# Fitting a nanobody to uracil-DNA glycosylase

An aspartate juts from a helix of a gammaproteobacterial uracil-DNA glycosylase, the target here, and meets arginines on the starting nanobody.

Target: MELKDFITDPSWQSRLEHYWPSAEAQRLAAFLAQEIAQKQTILPAQADWFRALNLTPYEQVKVVIVGQDPYPTPGHAHGLSFSVDASVSPLPKSLKNIFQELNDDIGQCPINGDLSGWASQGVLLLNRVLTLRANQSNSHQGQGWETLTEQIIDQLNDHHHKLVFILWGKPAQQLQRLIEPRHLCLCSAHPSPLSAYRGFWGSKPFSQANDWLASQGLTAINWA

Starting nanobody: QLQLQESGPGLVKPSETLSLTCTVSGGSVGSRRSYWGWIRQPPGKGLEWIGHIYGGRFTKYNPSLENRVTISVDTSKNQFSLKLSSVTAADTAVYYCARLTYKRGSGLGIAVRGQGTLVTVSS

Here is the predicted structure of the unmutated complex.
Amino acid sequence: MELKDFITDPSWQSRLEHYWPSAEAQRLAAFLAQEIAQKQTILPAQADWFRALNLTPYEQVKVVIVGQDPYPTPGHAHGLSFSVDASVSPLPKSLKNIFQELNDDIGQCPINGDLSGWASQGVLLLNRVLTLRANQSNSHQGQGWETLTEQIIDQLNDHHHKLVFILWGKPAQQLQRLIEPRHLCLCSAHPSPLSAYRGFWGSKPFSQANDWLASQGLTAINWA
Amino acid sequence: QLQLQESGPGLVKPSETLSLTCTVSGGSVGSRRSYWGWIRQPPGKGLEWIGHIYGGRFTKYNPSLENRVTISVDTSKNQFSLKLSSVTAADTAVYYCARLTYKRGSGLGIAVRGQGTLVTVSS
């Protein structure tokens, strides 16, 4: 299969051209083809695998929020980290915690779980691993998505603006080795109920991201 | 003022391995977002791309040569190298190392090139 064809945004097509000829790209494509041939239920839908890149062109990126992998519950994941369709209720537990911290931080939050409004403002909502098997968290971990998503992060180092990287939990924080010092890294515990008590609460990443953008004369993100 | 200098034997026997080193000055071969490549020009012919390495890890080789080519980087010496195994007289050429620039729609082009070194394959 030709994974690169699912990226429709020209700026990201250009930034990732070096990756697709590689053995790493071929191995990832072969793994996913095998999963499809085995009739595995892969989430999100294939059209949504690169939705983060397609909704947030390279030059528009201001903030990057890194997730681990898609929600495993069918009907939840739609290609943006932590985001669910507006019709999903109740919210996934991590997203509920994100909105609680957002409300404590800024005093408002979105009315539903669809974060495409953040993406349209320059928030790249990128999972480290872009697929999984339904109901099986981490089932596609270590299969090659990480090489591609590391290349996405590394390409952002050349951005003409000083970006914000929000890195929740240790797996996302390993990406700091790729991020040049001119960019801001906001690190805290993951918003999962299992880890949020370890420093997610009170971390205030949303106001800090906006303060950073304002210091450069950039339009702040409307997080509501 | 990026400068590239090829070094290695000018004469290689058939069936042996051609081995060349490119020493980079005025820049870093270890830059994560840079292309370093090898090209050659056989006598009386045009330039032929051999292959390249991007970011010290992502290689791509000319399909006609790929079973015989290895390109690698040594960041401690600020060098990158070419090994072409099982050479024949058809591999006689002027070999150039180069910093390459990827242009969407037209592929890789030469940004900076070394002076070139003639390698003759002969018994």

All structures and binding effects are computed, not measured, and may be mistaken. Numbering is sequential along each chain, not an antibody scheme. Each candidate is made from the template, the best nanobody so far.

## 1. Positions 35, 54 and 57

The substitutions are Y to F at position 35 in CDR1 and, in CDR2, Y to F at 54 and R to E at 57. Y35 grazes target H18, Y54 rests on H18 and hydrogen-bonds to target Q155, and R57 pairs with target E24. Is this candidate a worse binder than the template?

Yes, it is predicted to bind worse, and no reliable pose emerges. Charge reversal beside E24 or either lost hydroxyl could be responsible.

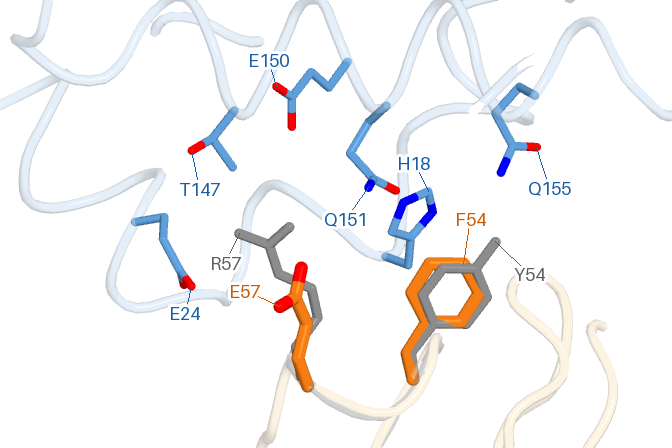
Y to F at 54 and R to E at 57, overlaid on the template's pose near target H18, E24 and Q155, with old side chains gray, new ones orange and target residues blue. Here and below, any dashes link polar atoms that lie close in one sampled model; the text goes by what most predictions agree on, which may be fewer bonds.

## 2. Positions 33 and 57

CDR1's R33 forms salt bridges with target D154, D158 and E180, as R57 does with target E24. Should R to I at position 33, with R to T at 57, be a priority?

No, predicted binding falls. The candidate cannot be placed with confidence, plausibly because both substitutions remove positive charges facing acids.

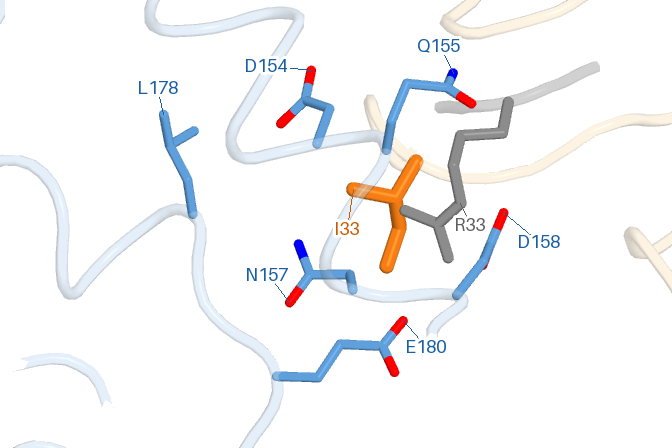
R to I at 33, near target D154, D158 and E180.

## 3. Position 60

K60 in CDR2 lies against target P21. Does K to Y at position 60 help or harm?

It harms predicted binding in this template. With no dependable pose, the contacts offer no explanation.

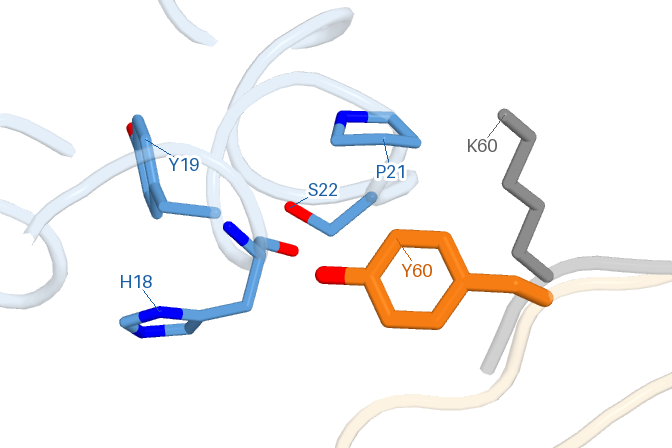
K to Y at 60, overlaid on the template's pose near target H18, P21 and S22.

## 4. Position 58

F58 in CDR2 touches target H18, S22, E24, T147 and Q151. Is the nanobody worse after F to L at position 58?

No, it is predicted to bind better and becomes the template. L58 nestles against target Y19, S22 and Q151. Binder T59 gains backbone hydrogen bonds to target A23 and E24, and binder R57 a salt bridge to target E150. Binder R33 loses target D158 and E180, and binder Y54 its bond to Q155. The smaller side chain may let the CDR2 backbone settle closer.

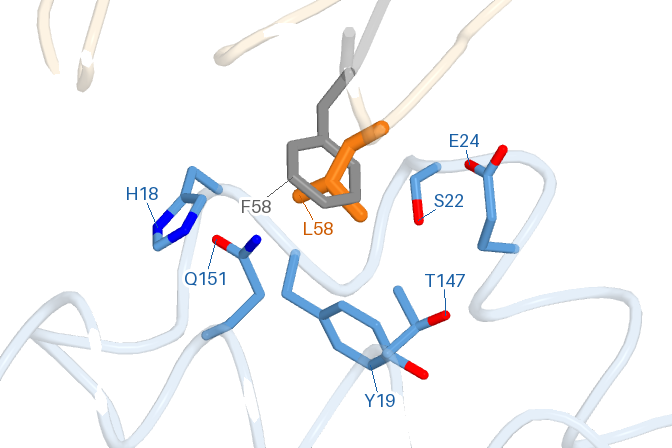
F to L at 58, near target Y19, S22 and Q151.

## 5. Position 32

CDR1's R32 now touches target N157 and forms salt bridges with target D154 and E180. Does R to Q at position 32 deserve priority?

No, predicted binding falls steeply, and the pose is uncertain. Glutamine can hydrogen-bond but lacks the charge these acids probably favor.

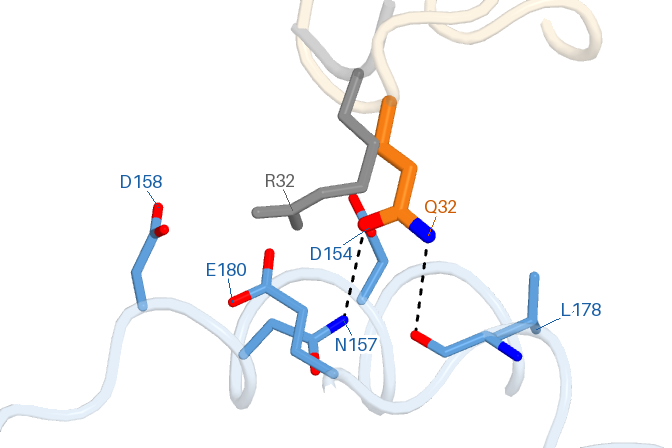
R to Q at 32, near target D154, N157 and E180.

## 6. Position 32

The template keeps R32 against those same acids. Does R to N at position 32 help or harm?

It does great harm in the prediction, leaving no trustworthy pose. Short and neutral, asparagine presumably cannot replace the salt bridges.

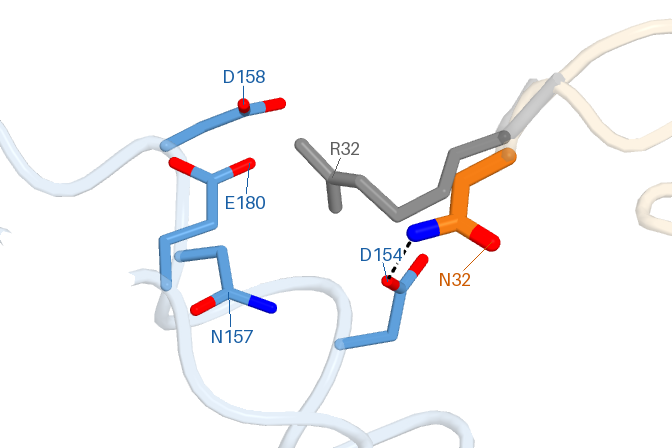
R to N at 32, near target D154, D158 and E180.

## 7. Positions 60 and 106

This candidate combines K to Y at position 60 with S to K at 106. K60 touches target P21, while CDR3's S106 has no lasting contact. Does it bind worse than the template?

No, it is predicted to bind far better, and both substitutions carry forward. Y60 lies on target P21 and S22 and hydrogen-bonds to the backbone of target H18. Binder Y61 gains target A23, while binder R33 stops packing against D154 and binder R104 loses its salt bridge to target E17.

K106 makes no steady contact, though its charge may suit an acidic site. Tyrosine alone hurt in candidate 3, so any benefit from it may depend on L58, K106 or both.

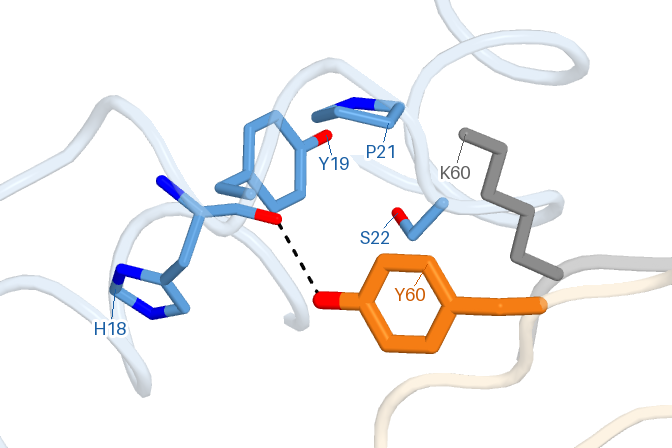
K to Y at 60, near target H18, P21 and S22.

## 8. Position 32

R32 now pairs with target D154, D158 and E180, touches N157 and hydrogen-bonds to the D154 backbone. Is R to E at position 32 worth prioritizing?

No, computed binding falls. E32 sits near D154, where the like charges probably repel.

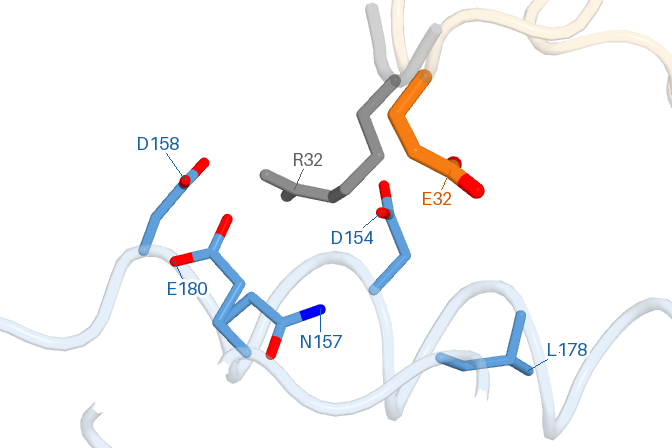
R to E at 32, near target D154, D158 and E180.

## 9. Position 32

R to L at position 32 replaces that acid-bound arginine with a hydrocarbon side chain. Does it help or harm?

It harms predicted binding. L32 rests against target D154 and L178, but packing apparently cannot repay the lost salt bridges.

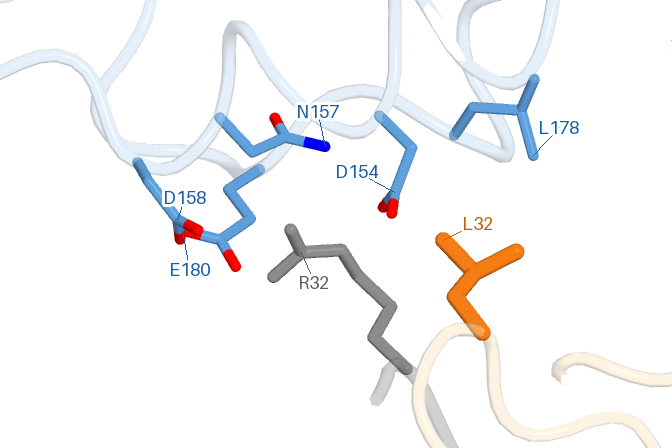
R to L at 32, near target D154 and L178.

## 10. Position 32

R to H at position 32 puts a ring where arginine meets the target's acids. Is this a worse binder?

Yes, it is expected to bind worse. H32 hydrogen-bonds to target D154, and binder L58 picks up target E24. Histidine is mostly neutral and likely a poor replacement for a long cation.

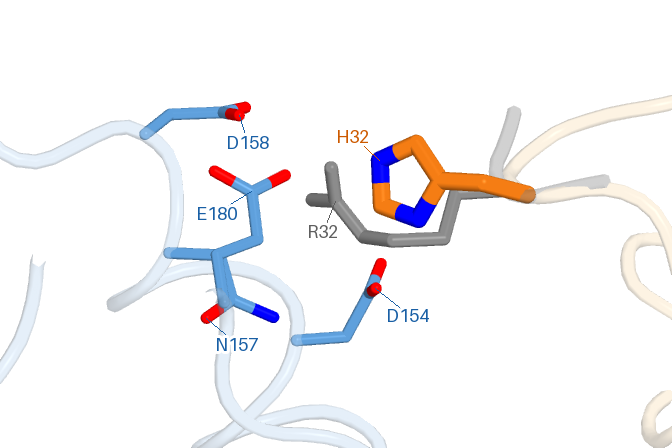
R to H at 32, near target D154, D158 and E180.

## 11. Positions 32, 58 and 59

Here R to H at position 32 joins L to F at 58 and T to D at 59. R32 holds the acidic cluster, L58 touches target Y19, S22 and Q151, and T59 hydrogen-bonds to target A23 and E24. Should this candidate get priority?

No, predicted binding drops sharply, with no reliable pose. H32 and F58 have each fared worse separately, and D59 may add repulsion from target E24.

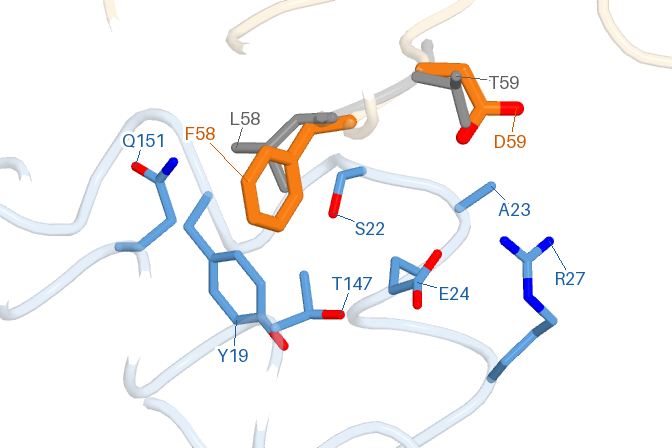
L to F at 58 and T to D at 59, near target Y19, A23 and E24.

## 12. Position 54

Y54 leans on target H18. Does Y to T at position 54 help or harm?

It harms modelled binding. T54 has no steady contact, probably being too short to reach H18. Binder L58 gains target E24, while binder R32 loses target N157.

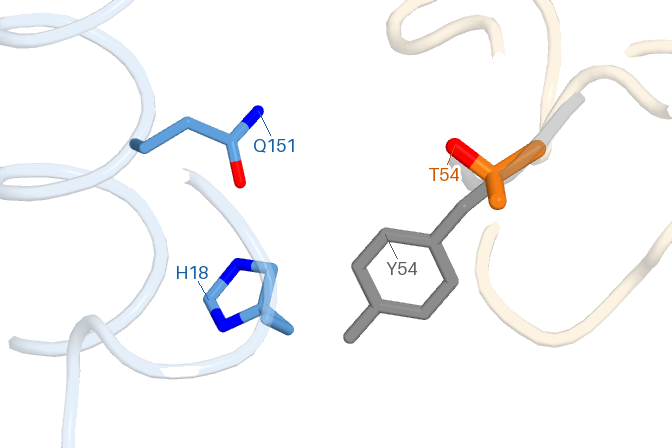
Y to T at 54, near target H18 and Q151.

## 13. Positions 31, 101 and 102

S to A at position 31 in CDR1 accompanies T to I at 101 and Y to K at 102 in CDR3. None of the old residues touches the target consistently in the template. Is the candidate a worse binder?

No, it is predicted to bind better and becomes the template. The new residues make no steady contact either, and binder R32 loses packing against target D154 while keeping the salt bridge. The contacts do not explain the gain.

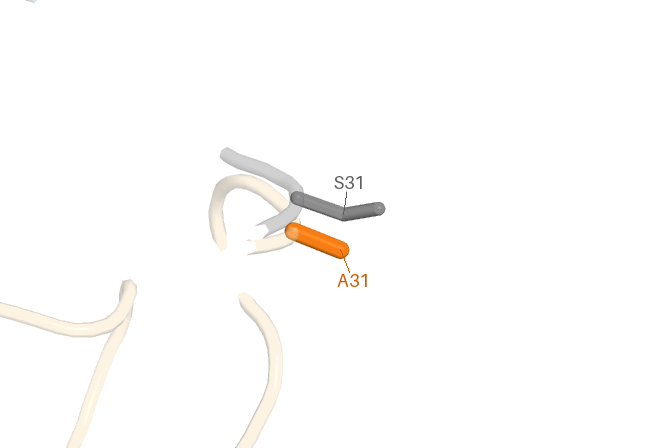
S to A at 31, with no target residue near enough to draw.

## 14. Positions 33, 60 and 61

The substitutions are R to L at position 33, Y to D at 60 and Y to F at 61. R33 pairs with target D154 and D158, Y60 contacts target H18, P21 and S22, and Y61 touches target A23. Is this one to prioritize?

No, predicted binding falls a long way, and no clear pose remains. Losing both R33's charge and Y60's ring is a plausible cause, though the effects cannot be separated.

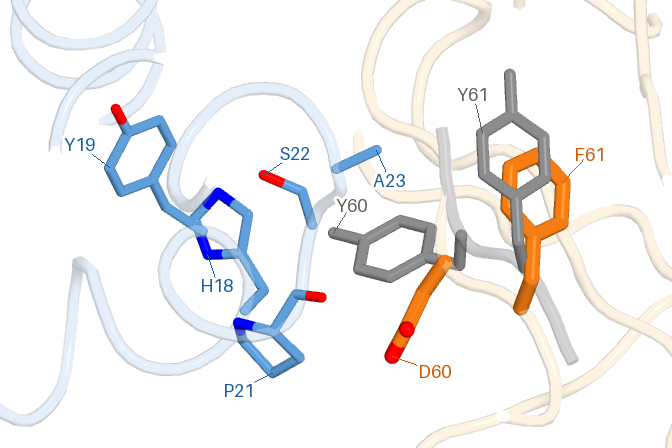
Y to D at 60 and Y to F at 61, near target H18, P21 and A23.

## 15. Positions 33 and 58

R33 pairs with target D154 and D158, and L58 fits against target Y19, S22 and Q151. Does R to H at position 33, with L to W at 58, help or harm?

The pair badly harms predicted binding and leaves the pose unresolved. Histidine probably forfeits the salt bridges, and tryptophan may crowd a spot where leucine outdid phenylalanine.

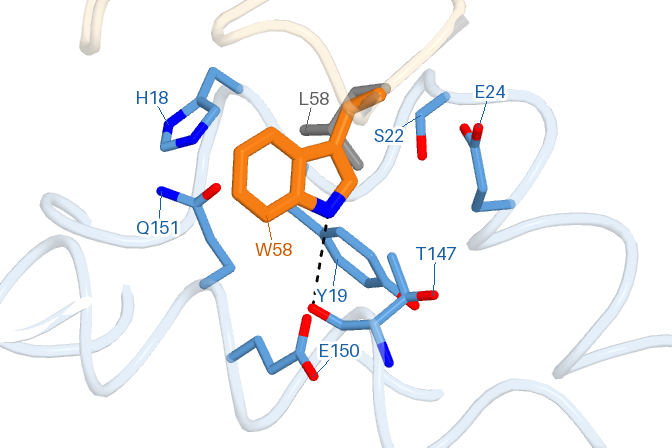
L to W at 58, near target Y19, S22 and Q151.

## 16. Position 56

G56 in CDR2 has no lasting target contact. Is the nanobody worse after G to A at position 56?

No, predicted binding is about the same, and the template stays. A56 also makes no steady contact, so the added methyl seems merely tolerated.

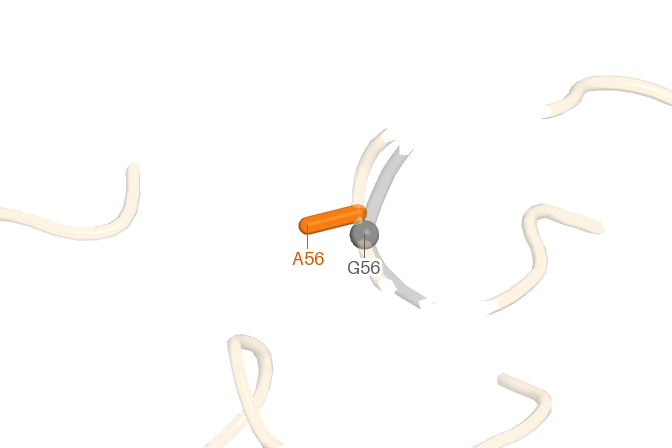
G to A at 56, with no target residue near enough to draw.

## What the predictions favor

The best design is candidate 13, predicted to bind far better than the start. It carries A31, L58, Y60, I101, K102 and K106.

Final nanobody: QLQLQESGPGLVKPSETLSLTCTVSGGSVGARRSYWGWIRQPPGKGLEWIGHIYGGRLTYYNPSLENRVTISVDTSKNQFSLKLSSVTAADTAVYYCARLIKKRGKGLGIAVRGQGTLVTVSS

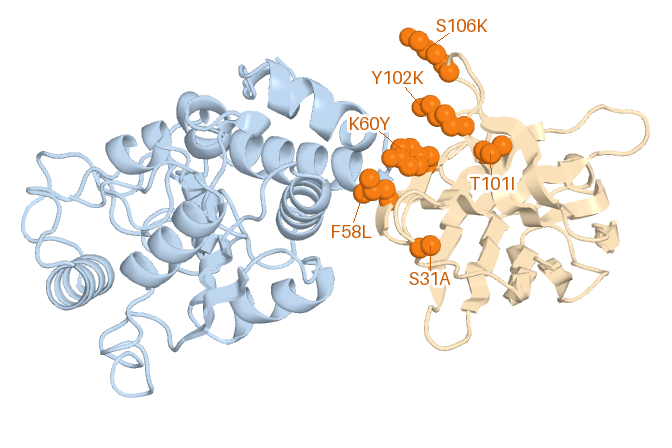
The final complex, with the target pale blue, the binder pale orange and side chains changed from the start as orange spheres.

In CDR1, the predictions favor arginines at 32 and 33 facing the target's acidic cluster of D154, D158 and E180. The evidence is firmest at 32, since 33 changes only alongside other positions.

In CDR2, they favor tyrosine at 54 against target H18 and a moderately sized hydrophobic residue, leucine, at 58. The best design also sets R57 against target E150, despite nearby target R177, and hydrogen-bonds T59 to target A23 and E24. Its Y60 and Y61 cover target P21 to A23, although Y60 is favored only in designs that also carry L58 and K106.

The predictions argue against neutral or acidic residues at 32, a short side chain at 54 and bulky rings at 58. Acids at 57, 59 and 60 also look unpromising, though that evidence comes only from combined substitutions.